Scientist: The target is an Hpt domain-containing protein from Planctomycetota: MPVPPNTPGPQSQQSPIVSEFASDPDMAELVALFVQEMPARLASLKASWQSQELSEVQRLAHQIKGASGGYGFSQVGSAAAALEKSLIALSEGSSRSSTDELRSKFDELISLCQRVRT

The starting binder is a nanobody, numbered sequentially along its chain: QVQLQESGGGLVQAGGSLRLSCAKSGRDEDTLIMGWFRQAPGKEREFVAAILWLGGNGNYADSVKGRFTILRDKGMNTAYLQMNSLEPEDTAVYYCAAVVFDSKSGSAKMFWGQGTQVTVSS

Predicted starting complex, target first:
């Protein structure tokens, strides 16, 4: 008989990150929308990073910072802000970040974004 | 600090239209979300519509989809709720809400307007 269906599990084995507004019924629909949009944001971030389009990565990080804060995901927002700040400093010639440090901040942001749940 | 000023409420006949405005004090770049909630007499406050300030995406309660449109004007730091095909069941106090980033605390805060009455007569 056929092998069991290949049912994808959760995309992360790490603990989920839920909204600071999770128990606020006024925010429930907004939180759900943010979680639903996250895979597309991640795809854009990864594509821009792979292409070394750092100005686009900066723009996307700025958007994630704002959206994450608005939906009560402050840990994600802080990671996005840290990446954005390093990219701004690099673009202004006051580079305080190495390529390895930028990659670490990018990886942290990706990891956190993958963990958001309703 | 952040203050929200609603306007545009009033009395309208069923099938009519109204446009609500909500002007927000403070800097535009700190605004994350603006939206509208409503509370009818004897009911819990309910979500109506919200707009992501940076991207402009609008989100709506099922009961108002297709009839209400949320709009932003970033230059005026103002959100609008265009309400068409109004029904008596839309009668409520409408509250503007904003989620605003506070750079000093590093966190977002939610602010509410005082509310504006919308009355839809049959």
């Amino acid at each position: 008989m056929p092998v069991p269906p290949n049912t994808p599990g959760p995309q992360s084995q790490q603990s989920p990150i839920v909204s600071e507004f999770a128990s606020d019924p006024d925010m429930a629909e907004l939180v759900a929308l943010f979680v639903q949009e996250m895979p597309a944001r991640l795809a854009s971030l990864k594509a821009s990073w792979q292409s070394q389009e750092l100005s686009e990565v900066q723009r996307l990080a700025h958007q994630i910072k704002g959206a994450s804060g608005g939906y009560g995901f402050s840990q994600v927002g802080s990671a996005a802000a840290a990446l954005e700040k390093s990219l701004i400093a690099l673009s202004e010639g006051s580079s305080r970040s190495s390529t390895d440090e930028l990659r670490s901040k990018f990886d942290e942001l990706i990891s956190l974004c993958q963990r958001v749940r309703t | 600090q952040v203050q929200l000023q609603e306007s545009g409420g009033g009395l309208v006949q069923a099938g009519g239209s109204l446009r609500l405005s909500c002007a927000k004090s403070g800097r535009d770049e700190d605004t994350l979300i603006m939206g509208w909630f409503r509370q009818a007499p004897g009911k819990e406050r309910e979500f109506v519509a919200a707009i992501l300030w940076l991207g402009g995406n609008g989100n709506y309660a099922d009961s108002v989809k297709g009839r209400f449109t949320i709009l932003r004007d970033k230059g005026m730091n103002t959100a609008y709720l265009q309400m068409n095909s109004l029904e008596p069941e839309d009668t409520a106090v409408y509250y503007c809400a904003a989620v605003v980033f506070d750079s000093k605390s590093g966190s977002a805060k939610m602010f509410w307007g005082q509310g504006t009455q919308v009355t839809v007569s049959s």

How does it sit?

Colleague: Every structure and binding effect here is computed, not measured. The nanobody lies mainly against helices. Its CDR1 residues Leu32 and Ile33 meet target Gly70, with Ile33 also reaching target Leu30 and Tyr71. In CDR2, Leu52 rests on target Tyr71 and Asn59 on target Leu33, while CDR3's Met110 meets target Met27. From the framework, Phe47 covers target Glu29 and Leu30, and Phe37 touches target Asp26, which forms a salt bridge with binder Arg45.

Scientist: Suppose the binder gets Leu32→Val and Ala108→Val. What happens to binding?

Colleague: Predicted binding stays about level, so neither is kept. The shorter Val32 trades target Gly70 for Tyr71. In CDR3, Ala108 only grazes target Gly69, whereas valine rests against Gly70. Their separate effects could be small or could cancel.

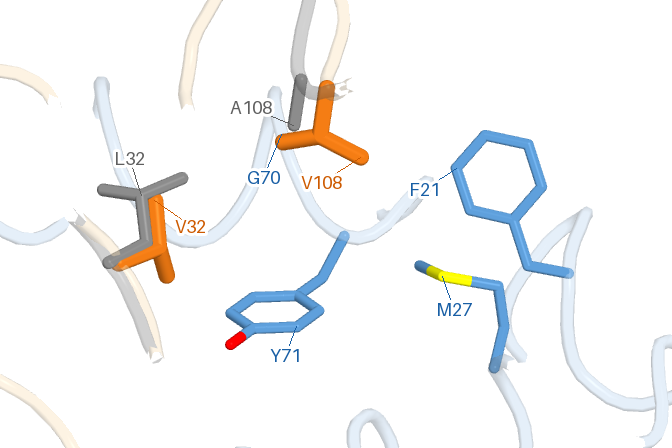
Leu32→Val and Ala108→Val near target Phe21, Met27, Gly70 and Tyr71, with old side chains gray, new ones orange and target residues blue. These views use one predicted model apiece and draw its polar contacts as dashes; only those that persist from model to model count as bonds in the text.

Scientist: Does Ser107→Lys help or hurt?

Colleague: It helps in the prediction, and this mutant becomes the working design. Neither side chain holds a steady target contact from this CDR3 position. However, the binder shifts, bringing its Val99 onto target Met27 and its Ala108 onto target Phe21, so the benefit may be indirect.

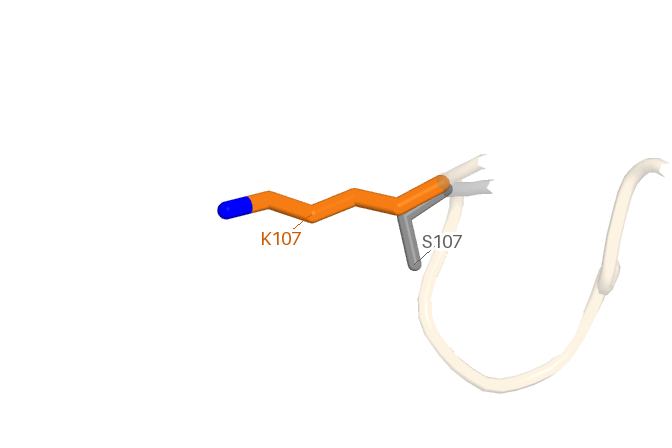
Ser107→Lys, with no target residue close enough to draw.

Scientist: Is Ile33→Lys likely to strengthen binding?

Colleague: No, it is predicted to weaken it. Isoleucine lies against target Gly70 and Tyr71, and with lysine the binder cannot be placed reliably. Burying a charge on that uncharged patch is probably costly.

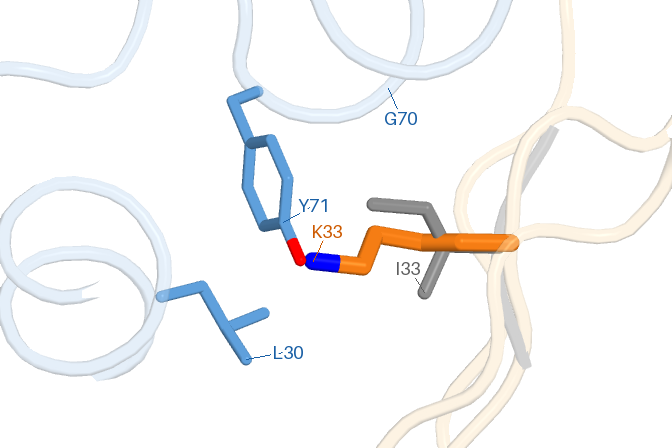
Ile33→Lys overlaid on the earlier pose, near target Leu30, Gly70 and Tyr71.

Scientist: What's the likely effect of Ala108→Leu with Met110→Val?

Colleague: A loss in predicted binding. Ala108 sits on target Phe21 and Met110 on target Met27, but the mutant has no dependable pose. Leucine may crowd its site, or valine may fall short of its partner.

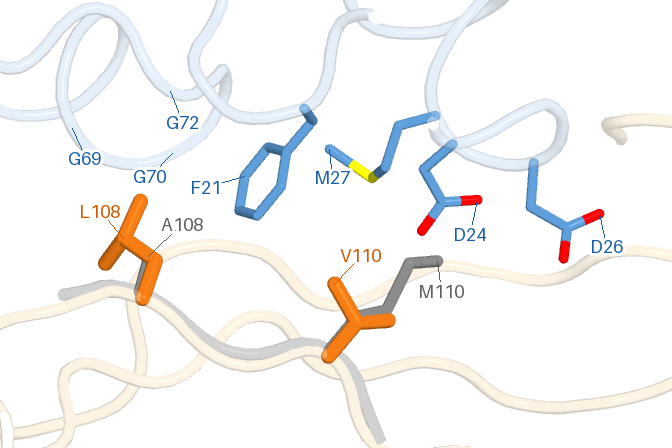
Ala108→Leu and Met110→Val overlaid on the earlier pose, near target Phe21, Met27 and Gly69.

Scientist: What happens with Gly55→Asp?

Colleague: Predicted binding increases, and the working design takes it. This CDR2 glycine has no steady partner, and aspartate only brushes target Gln63, while binder Val99 loses target Met27. These contacts don't explain the gain.

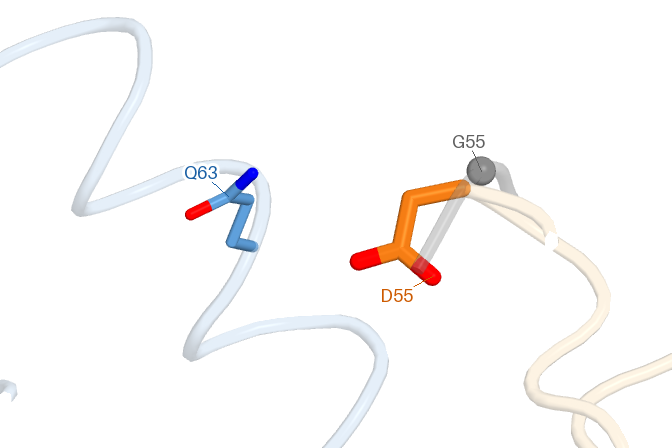
Gly55→Asp beside target Gln63.

Scientist: Does Leu32→Val alone help or hurt?

Colleague: It is predicted to hurt. Valine still meets target Gly70, but the binder moves. Its Val99 gains target Met27 and its Ala108 gains target Gly70, while its Ile33 leaves that glycine, its Leu52 leaves target Ala67, and its Asn59 loses a hydrogen bond to target Tyr71. Those losses seem to outweigh the gains.

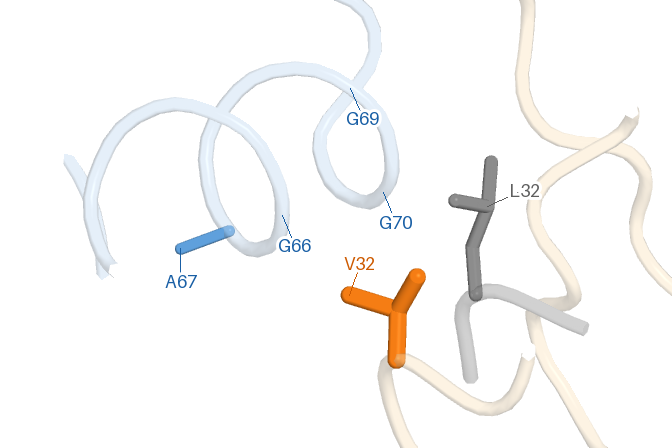
Leu32→Val near target Gly66, Ala67, Gly69 and Gly70.

Scientist: Is Val99→Thr likely to strengthen binding?

Colleague: No, the prediction is roughly neutral, so valine stays. This CDR3 valine touches target Phe21 and Gly70. The similarly shaped threonine keeps Phe21 and hydrogen-bonds to the Gly70 backbone, perhaps just repaying the cost of taking its hydroxyl out of water.

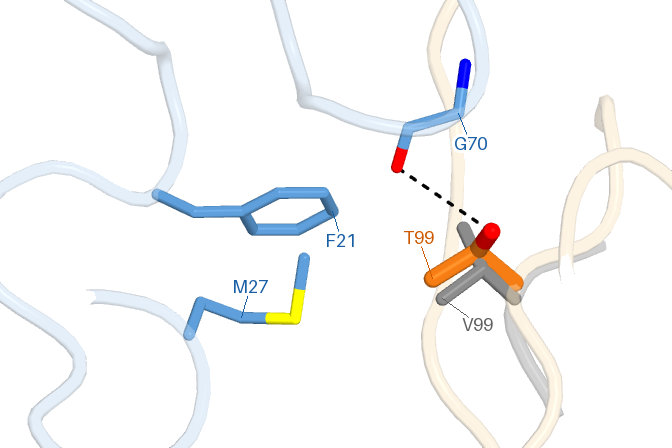
Val99→Thr near target Phe21, Met27 and Gly70.

Scientist: What's the likely effect of Ala108→Leu by itself?

Colleague: A loss in computed binding. Leucine keeps alanine's contact with target Phe21 and adds Gly69, but binder Lys107 loses the contact it has by now with target Glu20. The extra bulk may displace the loop.

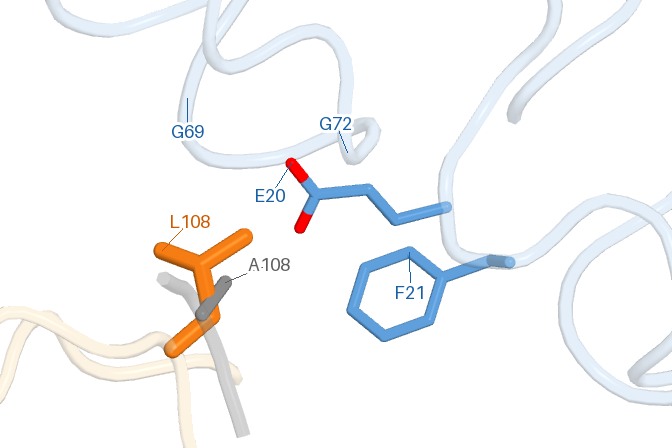
Ala108→Leu near target Glu20, Phe21, Gly69 and Gly72.

Scientist: Suppose Ala108→Ser and Met110→Leu go in together. What happens?

Colleague: Modelled binding increases, and both carry forward. Serine keeps target Phe21 and adds hydrogen bonds to target Ser74 and the Gly69 backbone, while its own backbone bonds to target Glu20. Leu110 retains target Met27 and adds Phe21. A small hydroxyl plausibly suits this polar spot, though either substitution could supply the gain.

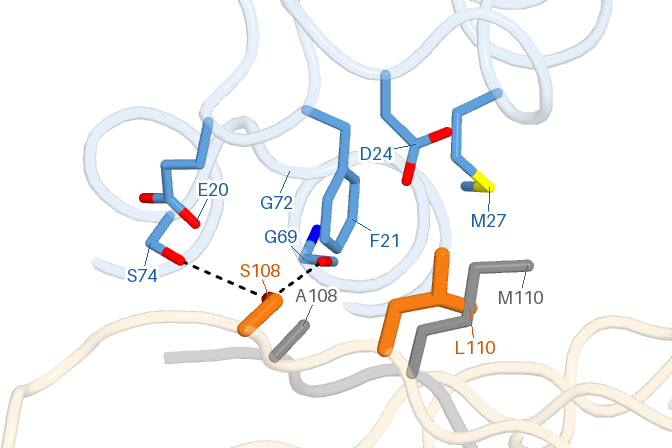
Ala108→Ser and Met110→Leu near target Glu20, Phe21, Met27, Gly69 and Ser74.

Scientist: Does Ser108→Leu help or hurt?

Colleague: It hurts badly in the prediction, and no reliable pose emerges. Leucine's side chain cannot replace serine's hydrogen bonds to target Gly69 and Ser74, and is probably too large as well.

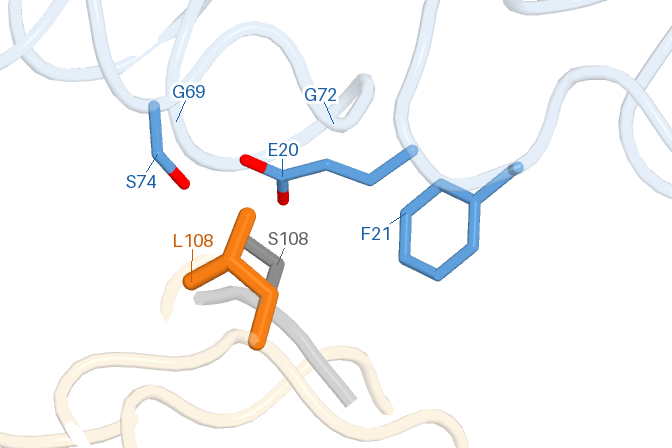
Ser108→Leu overlaid on the earlier pose, near target Glu20, Phe21, Gly69 and Ser74.

Scientist: Is Asn59→Phe with Val99→Leu likely to strengthen binding?

Colleague: No, predicted binding falls sharply, and the binder's placement becomes uncertain. Phenylalanine cannot make Asn59's hydrogen bond to target Tyr71, and leucine may overfill valine's space against target Phe21 and Gly70. Either could be responsible.

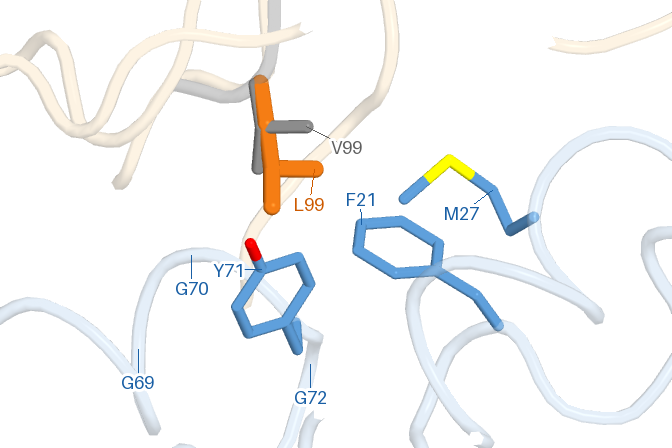
Val99→Leu overlaid on the earlier pose, near target Phe21, Met27, Gly70 and Tyr71.

Scientist: What's the likely effect of Ile33→Leu with Leu54→Asp?

Colleague: A large predicted gain, and both join the working design. Binder Leu33 keeps target Gly70 and Tyr71. In CDR2, Asp54 replaces simple packing against target His62 with a hydrogen bond, a natural pairing of carboxylate and imidazole. Binder Arg45 gains packing against target Asp26, and binder Asn59 against target Leu33, while binder Leu32 leaves target Gly70. The credit can't be divided between the substitutions.

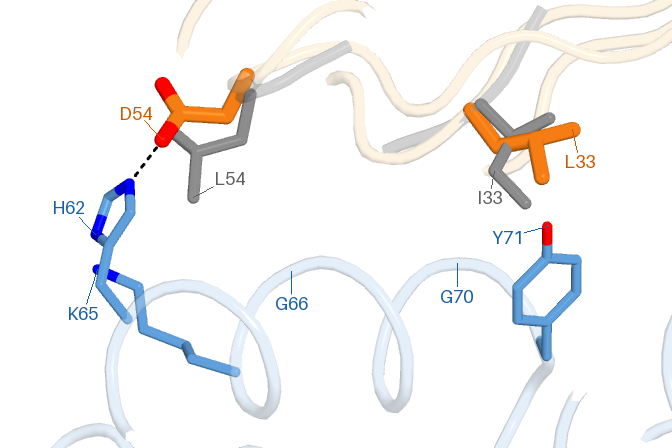
Ile33→Leu and Leu54→Asp near target His62, Lys65, Gly70 and Tyr71.

Scientist: What happens if the binder takes Leu33→Asn and Ser108→Phe?

Colleague: Predicted binding drops steeply, leaving no trustworthy pose. Asparagine puts a polar amide where leucine covers target Gly70 and Tyr71, and phenylalanine puts a large ring where serine bonds to target Gly69 and Ser74. Both are plausible causes.

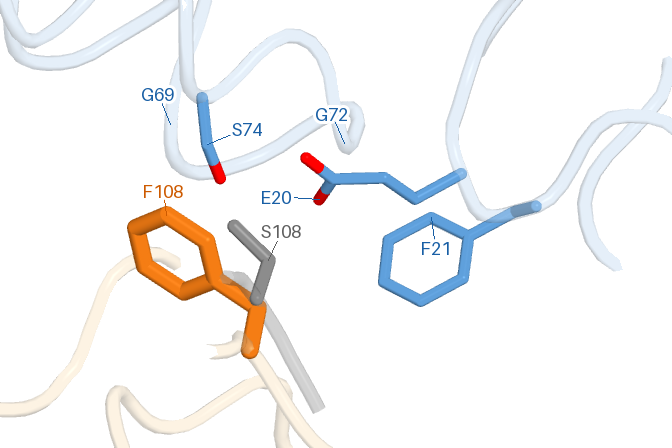
Ser108→Phe overlaid on the earlier pose, near target Glu20, Phe21, Gly69 and Ser74.

Scientist: Does Ser108→Gln help or hurt?

Colleague: It hurts modelled binding. Glutamine touches target Gly69 and Ser74 but loses serine's hydrogen bonds and its contact with target Phe21. Binder Lys107 also comes off target Glu20. Polarity apparently isn't enough when the side chain is this long.

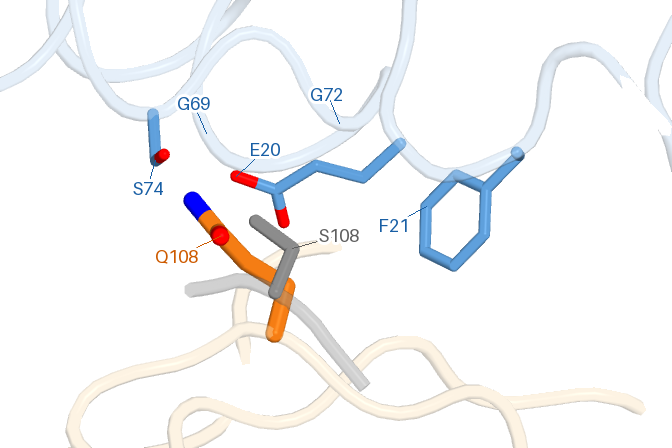
Ser108→Gln near target Glu20, Phe21, Gly69 and Ser74.

Scientist: Is Asp54→Glu likely to strengthen binding?

Colleague: No, it is predicted to be about neutral, so aspartate stays. Glutamate touches target His62 without the hydrogen bond, which suggests that bond is dispensable, at least while the negative charge remains.

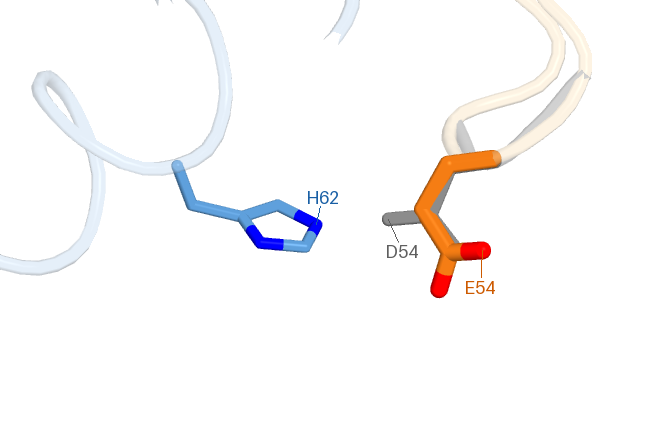
Asp54→Glu beside target His62.

Scientist: What's the likely effect of Gly106→Asn?

Colleague: No real change is predicted, and glycine stays. Both residues only skim target Ser74, so this CDR3 position seems peripheral.

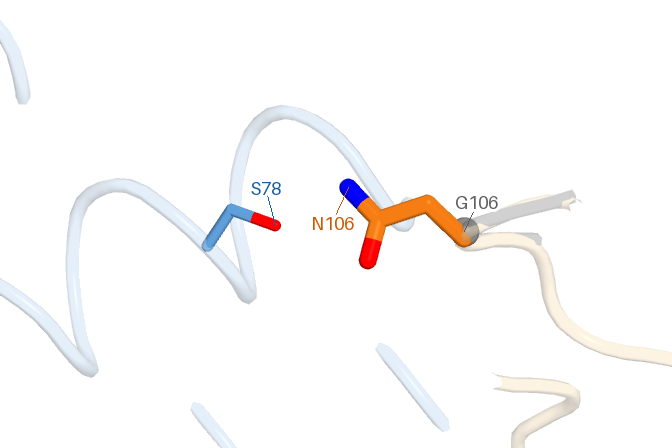
Gly106→Asn near target Ser78.

Scientist: Suppose the binder gets Leu33→Met and Lys107→Leu. What happens?

Colleague: Computed binding stays about the same, and neither is adopted. Met33 keeps target Gly70 and trades Tyr71 for Met27, while binder Asn59 loses target Leu33. Leu107 lies against target Glu20 as lysine does, so that contact may not need a positive charge.

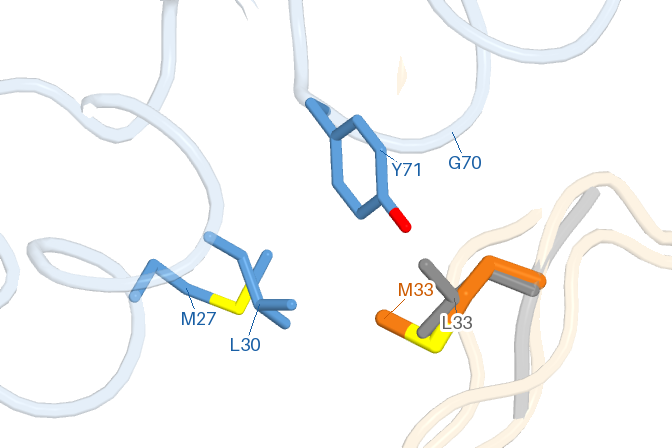
Leu33→Met near target Met27, Leu30, Gly70 and Tyr71.

Scientist: Which design comes out best overall?

Colleague: The one carrying Ile33→Leu, Leu54→Asp, Gly55→Asp, Ser107→Lys, Ala108→Ser and Met110→Leu. It is predicted to bind far better than the starting design, with a confidently modelled interface: QVQLQESGGGLVQAGGSLRLSCAKSGRDEDTLLMGWFRQAPGKEREFVAAILWDDGNGNYADSVKGRFTILRDKGMNTAYLQMNSLEPEDTAVYYCAAVVFDSKSGKSKLFWGQGTQVTVSS

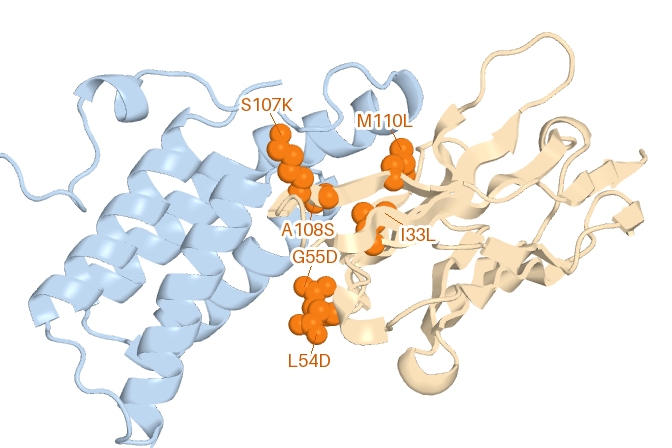
The final complex, with the target pale blue, the binder pale orange and side chains that differ from the start as orange spheres.

Scientist: So what does this target want from a binder?

Colleague: The predictions favor aliphatic side chains over two neighboring patches: binder Leu33 and Leu52 on target Ala67, Gly70 and Tyr71, and binder Val99 and Leu110 around target Phe21 and Met27. Methionine at 33 and threonine at 99 appear tolerable. Framework Phe37, Arg45, Phe47 and Trp112 cover target Asp26, Glu29 and Leu30, though no mutant tests them.

Around that core, they favor a small hydrogen-bonding serine at binder position 108, an acidic residue at 54 facing target His62, and binder Asn59 bonded to target Tyr71. Binder Asp55 and Lys107 also help, for less evident reasons. In the binder, they disfavor lysine at 33, shortening Leu32 to valine on its own, and long or bulky side chains at 108, even polar ones.